Shaping an antibody against flagellar FliJ

The binder covers a helical surface of the flagellar FliJ protein from Aneurinibacillus, where charged, polar and hydrophobic side chains lie close together. All structures and binding effects here are computed predictions, with no experimental measurement behind them.

Target sequence: MSFVYSFQKILDMKEKEKEQAEINYSKSIQVLHREQQRLAHLEQNKQNMEQRLLQRKKNVSLAELKTNYEYIDHLQRLIVQAGESKERAEKDVEAKQFILSERAMDQKIWEKLKENSFEKYMKRVRQIEQKELDEIAVVRYYRQRVNPR

Starting antibody Fv: VH: DVQLQESGPSLVKPSQTLSLTCSVTGDSVTSNDWSWIRKFPGNRLEYMGYVYSSGSAYYNPSLKSRISITRDTSKNQYYLDLNSVTTEDTATYYCANEDLEYWGQGTLVTVSA VL: DIVLTQSPATLSVTPGNSVSLSCRASQSVITNLHWYQQKSHESPRLLIKYAYSLESGIPSRFRGRGRGTRFRLSINSVETEDFGMYFCQQGLKPPVTFGGGTKLEIK

Backbone model:
């Protein structure tokens, strides 16, 4: 007699849903890290350009100075946009983490239901085995009484 | 079906600039991030950097002062320039998409006097 | 940088037997760990994405598992076409890094 769990397909489905949620969460963290890096790179570029302007102000033509400040303004606009993208990525991480938490809870519930089913099955198996042992003992006792010699 | 093909010289002299082209077909160079990876003799893989769909680039800090990754949207190509090469830059160079799912065939570049 | 350590460096196996390859990360990559096969004179081929997601066209004898810092790639009943190099790669934290590889060779 072997244990067969009648809702195994549902448990398998819940396990796969949890796995997919873990993948989605992992992707969202990857996206966030890339947005953090992009923002840091843009900020460093702006800082570097600002430092170059401070160091070379005496030897810079008016046209070159205008071009440099226009580039810094462009970098600042990109920094604002990257900040917004990072914020969206942060919210996506939160959403994916919540979904993962829900799928993990579901899978844990179904795993516990299977454990309860298995415990009931094992109790029945032990009862059958004890009944068989009791029957053997009764037959031996009766034989000894019936056939003394 | 995305396809990537590396092209460029197979031999470069020390101190020169290694310049490679990746031609992208089946996708636009502006709709993805595109990567360069190299494999050294002895099977060590190194991720070199990528160009963002926006045109910005990220470079592995180990290469930062020597590397440039750019693109040409009209030709649907992106490029690797590696300055001041030494014999230690001898490797097979691959282009690949952001997720490293699609790889070019690779091109062996030897740096030798 | 996240260091990926693969073991063993070389694994000799008779076709038909099963093997398991290890990849350990210096810090957690959650499930952002991917497996590649590379045969001689070929480019790397993605086998498994995100620790356990089998790529389209990859035989079901390949199976990935693990999370966090410890990952394994299993090949049930190795076939002659499976011999070559296997690399793990993390994509969670830039820069992207690869393991040193495991050479799977015929015994």
């Amino acid at each position: 007699m072997s244990f067969v769990y009648s809702f195994q397909k549902i448990l398998d489905m819940k396990e796969k849903e949890k796995e997919q949620a873990e993948i989605n969460y992992s992707k969202s963290i990857q996206v966030l890290h890339r947005e953090q890096q992009r923002l840091a790179h843009l900020e460093q570029n702006k800082q570097n350009m600002e430092q170059r302007l401070l160091q070379r102000k005496k030897n810079v033509s008016l046209a070159e100075l205008k071009t440099n400040y226009e580039y810094i303004d462009h970098l600042q606009r990109l920094i604002v946009q990257a900040g917004e993208s990072k914020e969206r990525a942060e919210k996506d991480v939160e959403a994916k983490q919540f979904i993962l938490s829900e799928r993990a809870m579901d899978q844990k519930i179904w795993e516990k239901l299977k454990e309860n089913s298995f415990e009931k099955y094992m109790k029945r198996v032990r009862q059958i085995e004890q009944k068989e042992l009791d029957e053997i003992a009764v037959v031996r006792y009766y034989r000894q009484r019936v056939n003394p010699r | 079906d995305v396809q990537l093909q590396e092209s460029g010289p197979s031999l470069v002299k020390p101190s020169q600039t290694l310049s490679l082209t990746c031609s992208v077909t089946g996708d636009s160079v502006t709709s993805n991030d595109w990567s360069w990876i190299r494999k050294f003799p002895g099977n060590r893989l190194e991720y070199m950097g990528y160009v963002y769909s926006s045109g910005s680039a990220y470079y592995n800090p180990s290469l930062k002062s020597r590397i440039s990754i750019t693109r040409d949207t009209s030709k649907n190509q992106y490029y690797l320039d590696l300055n001041s090469v030494t014999t230690e830059d001898t490797a097979t160079y691959y282009c690949a998409n952001e997720d490293l799912e699609y790889w070019g065939q690779g091109t062996l570049v030897t740096v030798s006097a | 940088d996240i260091v990926l350590t693969q073991s063993p460096a070389t694994l000799s196996v008779t076709p038909g037997n099963s093997v398991s390859l290890s990849c350990r990360a210096s810090q957690s990559v959650i499930t952002n760990l991917h497996w590649y096969q590379q045969k001689s004179h070929e480019s790397p081929r993605l086998l498994i994405k995100y620790a356990y997601s089998l790529e389209s066209g990859i035989p079901s004898r390949f199976r990935g598992r693990g999370r966090g810092t410890r990952f394994r790639l299993s090949i049930n009943s190795v076939e002659t076409e499976d011999f070559g190099m296997y690399f793990c790669q993390q994509g969670l934290k830039p820069p992207v890094t690869f393991g040193g590889g495991t050479k799977l060779e015929i015994k």

H: and L: mark the binder's heavy and light chains, and target residues have no prefix. Numbering runs sequentially along each chain. Each mutant is built from, and compared with, the parent sequence, meaning the best design so far.

1. What does L:T31→I + L:P94→L do? The mutant ranks higher and becomes the parent sequence. In CDR-L1, threonine only grazes E22, I23 and S26, whereas isoleucine rests against them. In CDR-L3, leucine keeps proline's contact with Q37 and adds R34. Fuller hydrophobic contact may outweigh losses elsewhere, including the hydrogen bond from H:Y52 to R34's backbone.

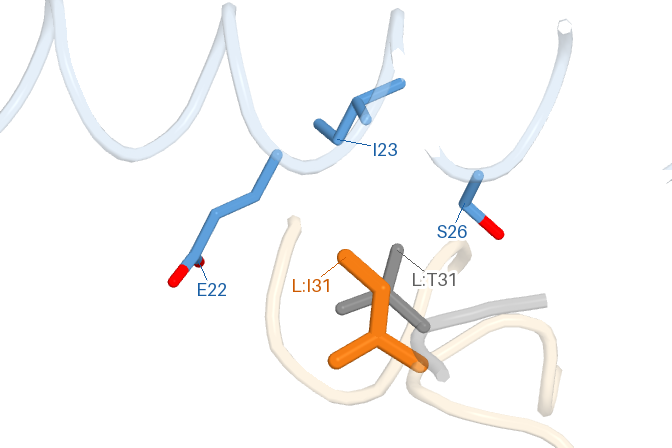
L:T31→I beside E22, I23 and S26, with the old side chain gray, the new one orange and target residues blue. Only one of the repeated predictions is pictured each time, with dashes for its possible hydrogen bonds; the text follows the consensus of the predictions, so the two can differ.

2. How does H:Y52→H + L:I30→L fare? It ranks higher, and both changes are carried forward. Histidine in CDR-H2 lies against R38, as tyrosine did. Leucine settles against I29, which isoleucine only brushed, so its different branching may fit better. H:E98 loses its salt bridge to R34.

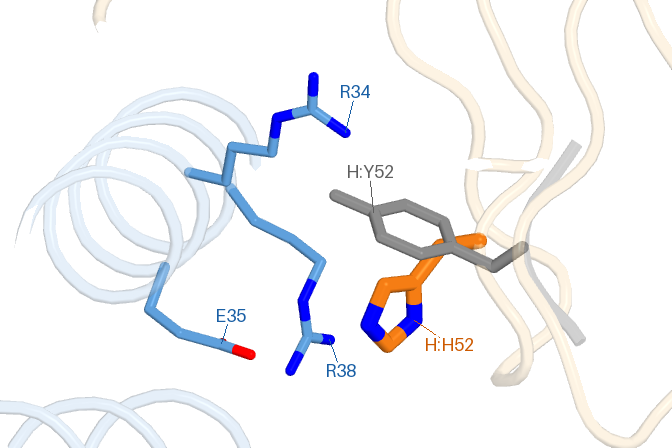
H:Y52→H with R34, E35 and R38.

3. What about H:H52→R + L:L94→Q? This pair ranks lower, so the parent sequence stays. Arginine trades contact with R38 for a salt bridge to E35. Glutamine makes a backbone hydrogen bond to Q37 but gives up leucine's packing against R34 and Q37. The new polar links apparently do not repay the lost contact.

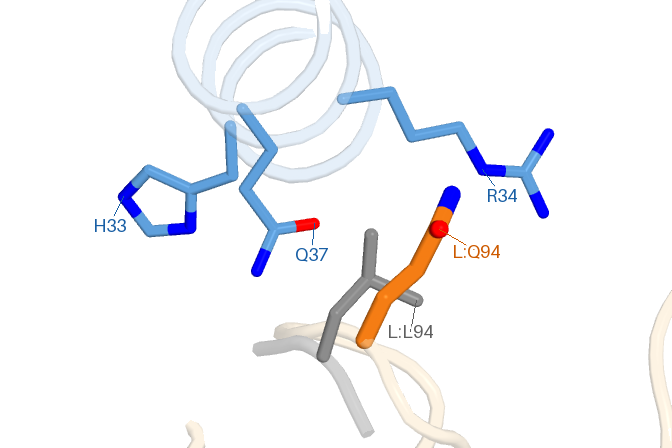
L:L94→Q with H33, R34 and Q37.

4. Where does L:L30→D + L:N32→S land? Far lower. The contact with I29 and the hydrogen bond to Q30 both disappear, and the binder shifts on the target. Aspartate is a poor partner for hydrophobic I29, and serine may be too short to reach Q30.

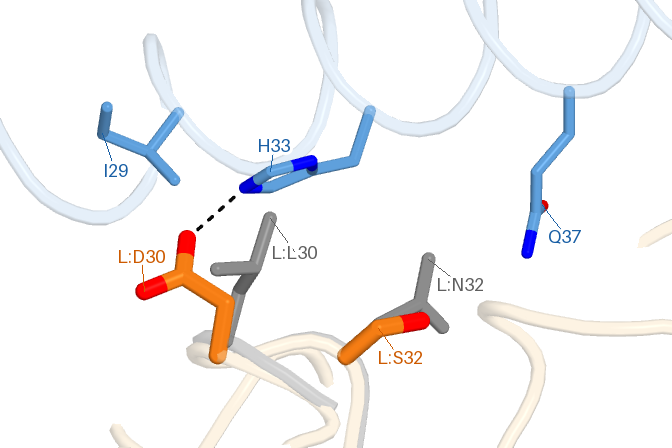
L:L30→D + L:N32→S near I29, H33 and Q37, with the old binder overlaid on the new pose.

5. How does H:H52→L + L:Y50→N compare? The mutant ranks far lower, and the prediction cannot place it reliably. In the parent sequence, H:H52 meets R38, while L:Y50 in CDR-L2 spreads across I23, S26 and K27. Asparagine probably cannot cover that patch, though either change could be responsible.

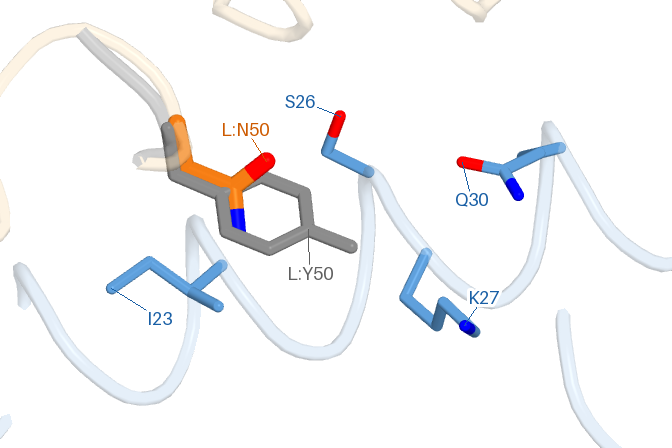
L:Y50→N overlaid on the earlier pose, near I23, S26, K27 and Q30.

6. What follows from H:S56→T + L:Y50→D? A far lower rank. The binder moves: aspartate only skims Y25, threonine loses serine's faint contact with R38, and the salt bridge from H:D99 to K27 breaks. Removing the aromatic ring plausibly loosens this part of the interface.

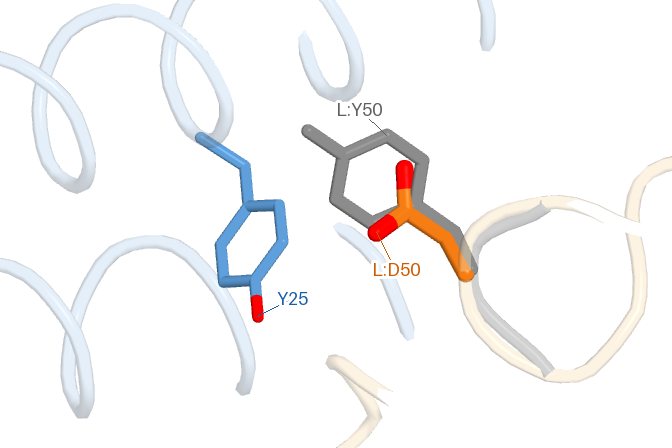
L:Y50→D near Y25, with the old binder overlaid on the new pose.

7. What happens with H:S54→T + L:I31→L + L:L94→Q + L:V96→A? The combination ranks lower. Threonine and alanine lose light contacts with R38 and R34, respectively. L:L31 still lies against E22 and I23 but meets S26 through a backbone hydrogen bond. Glutamine hydrogen-bonds to Q37 and leaves R34. Several small losses may add up.

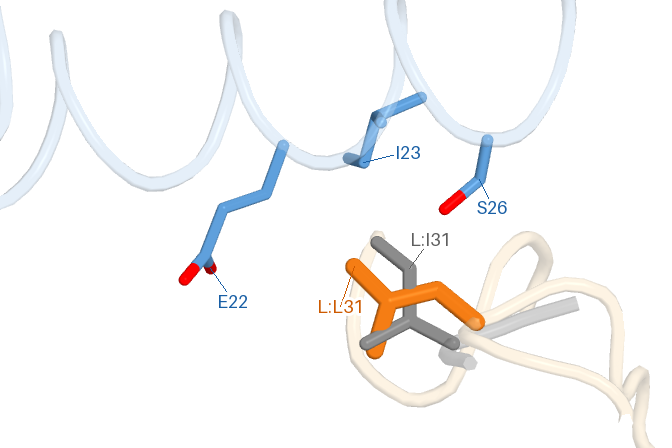
L:I31→L with E22, I23 and S26.

8. How does L:N32→K + L:Y50→R do? It ranks far lower, with no dependable binding arrangement. The changes remove Q30's hydrogen-bond partner and the ring covering I23, S26 and K27. Both add positive charge, which nearby K27 may repel.

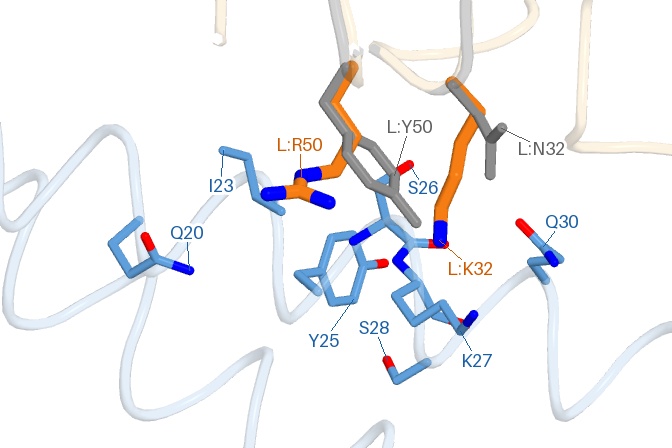
L:N32→K + L:Y50→R overlaid on the earlier pose, near I23, S26, K27 and Q30.

9. And L:L30→V + L:Y50→N + L:Y52→R + L:G91→F? This mutant also ranks far lower, and its placement is uncertain. Besides shortening I29's partner and enlarging the glycine near Q30, it replaces both CDR-L2 tyrosines, including L:Y52, which hydrogen-bonds to E22 and the backbone of E19. Losing the rings is a plausible cause, but no change is isolated.

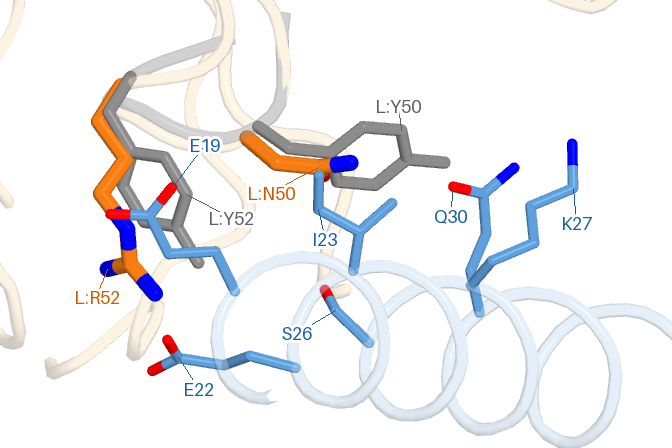
L:Y50→N + L:Y52→R overlaid on the earlier pose, near E19, E22, I23, S26 and K27.

10. What comes of H:H52→N + L:I31→R? The rank is far lower. Asparagine hardly reaches R38. Arginine forms a salt bridge with E22 but abandons I23 and S26, and L:Y52 loses its hydrogen bond to E22. Charge pairing seems a poor substitute for a close hydrophobic fit here.

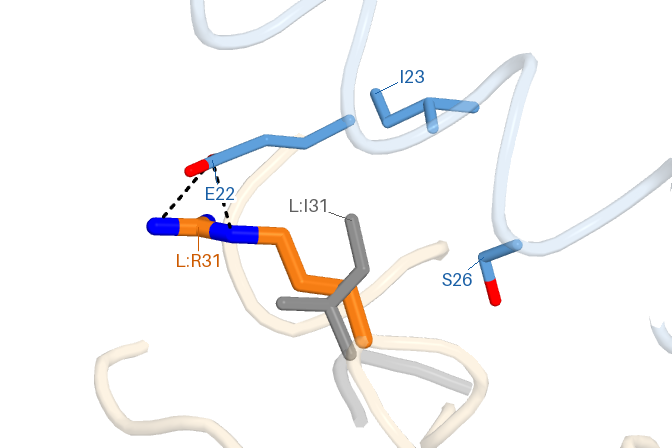
L:I31→R with E22, I23 and S26.

11. Where does H:S56→E + H:E98→K + L:Y52→G + L:L92→V rank? Lower than the parent sequence. H:E56 gains a salt bridge to R38, but reversing the charge at H:98 in CDR-H3 removes one to K27. Glycine gives up E19 and E22, and valine exchanges contact with I29 for a backbone hydrogen bond to H33. The losses appear to dominate.

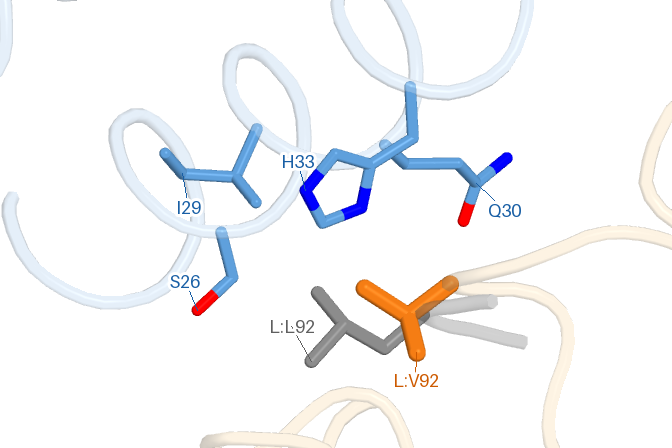
L:L92→V with S26, I29, Q30 and H33.

12. What is the effect of H:Y50→T + L:G91→T? The rank is about the same, and the parent sequence is kept. H:T50 loses a marginal contact with R34. L:T91 hydrogen-bonds to Q30 and, through the backbone, to R34, where glycine made only glancing contact. There seems to be room for a side chain here, though the added bonds bring no net gain.

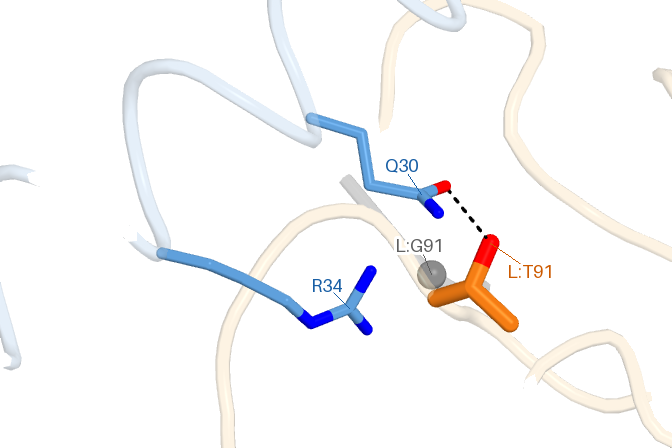
L:G91→T with Q30 and R34.

13. How does L:L30→I + L:L94→Q turn out? It ranks far lower. Isoleucine only brushes I29, and glutamine touches Q37 but not R34. Earlier mutants with this glutamine fell less, hinting that leucine's shape at L:30 matters, although the modest contact differences do not fully explain the drop.

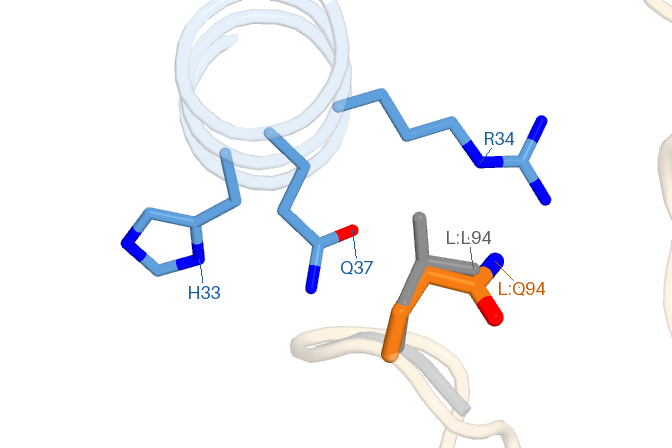
L:L94→Q with H33, R34 and Q37.

14. What does L:L92→F + L:L94→Y bring? A lower rank. Phenylalanine keeps I29 and adds H33, while tyrosine hydrogen-bonds to R34 but leaves Q37. Elsewhere, L:L30 parts from I29, L:N32 from Q30 and H:D99 from K27. The larger rings may gain their contacts by unsettling others.

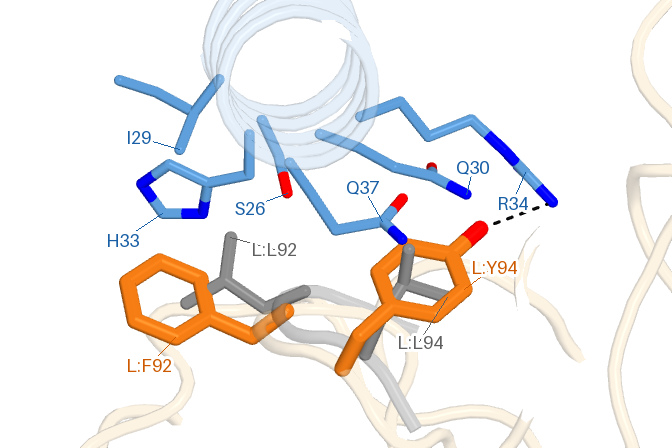
L:L92→F + L:L94→Y with I29, H33, R34 and Q37.

15. How does H:D33→E + H:S54→D + L:V29→I + L:G91→Y compare? This mutant ranks higher and becomes the parent sequence. In CDR-H1, the longer glutamate forms a salt bridge with R34, where aspartate had no stable contact. H:D54 pairs with R38 and touches L78, going well beyond serine's faint contact. L:Y91 rests against Q30 and hydrogen-bonds to it, as L:N32 switches to S26. L:29 stays off the target, and L:L94 loses its packing. Matching acids to arginines may help, but the changes share the credit.

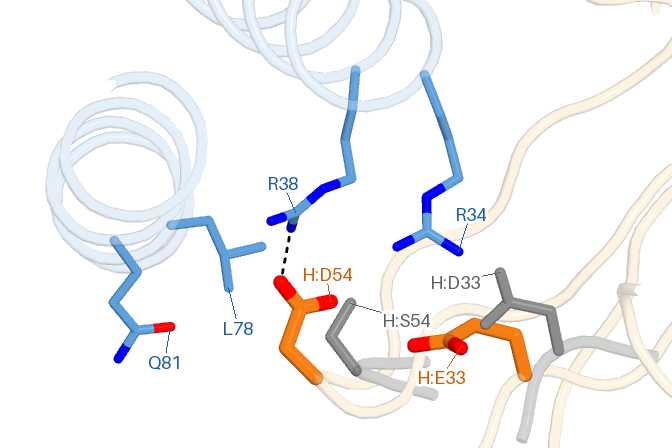
H:S54→D + H:D33→E with R34, R38, L78 and Q81.

16. What happens with H:E33→D + H:H52→S + L:I31→S + L:L94→P? It ranks far lower, and no reliable placement emerges. The replaced residues supplied a salt bridge to R34, a hydrogen bond to R38, cover for E22, I23 and S26, and a backbone hydrogen bond to Q37. Shorter side chains and a proline, which lacks a backbone NH, may weaken too many sites together.

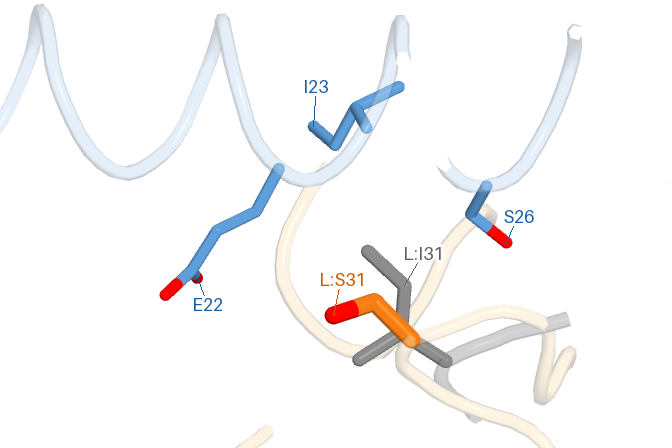
L:I31→S with E22, I23 and S26.

The best design is mutant 15, which also carries the changes from mutants 1 and 2. It ranks far higher than the start, and its interface is predicted with confidence.

Final sequence: VH: DVQLQESGPSLVKPSQTLSLTCSVTGDSVTSNEWSWIRKFPGNRLEYMGYVHSDGSAYYNPSLKSRISITRDTSKNQYYLDLNSVTTEDTATYYCANEDLEYWGQGTLVTVSA VL: DIVLTQSPATLSVTPGNSVSLSCRASQSILINLHWYQQKSHESPRLLIKYAYSLESGIPSRFRGRGRGTRFRLSINSVETEDFGMYFCQQYLKLPVTFGGGTKLEIK

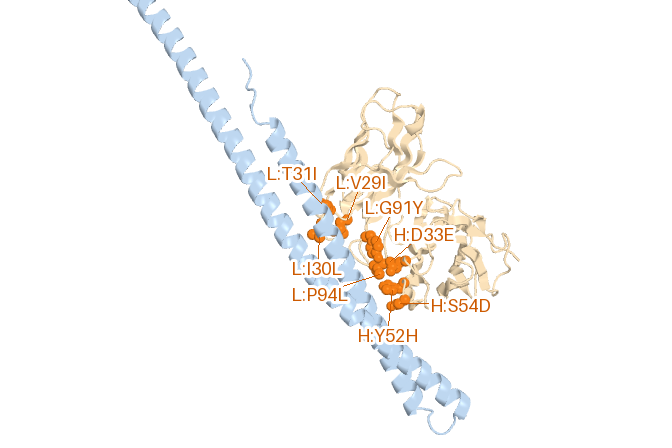
The final complex, with the target pale blue, the binder pale orange and side chains that differ from the start as orange spheres.

What does this target want from a binder? Since changes always came in groups, each preference is an inference. Along E19 to I29, the predictions favor close hydrophobic and aromatic cover: isoleucine at L:31, leucine at L:30, and tyrosines at L:50 and L:52, with L:R67 pairing with E22. In the middle, they favor L:N32 against S26, L:Y91 against Q30, and leucines at L:92 and L:94 beside H33 and Q37.

For the target's basic residues, the predictions favor heavy-chain acids: H:E33 and H:E98 for R34, H:D54 alongside H:H52 for R38, and H:D99 for K27. Avoid replacing L:Y50 with a polar or charged residue, since every such mutant ranks far lower. Also avoid glutamine at L:94, and trading a well-fitted side chain for an extra salt bridge.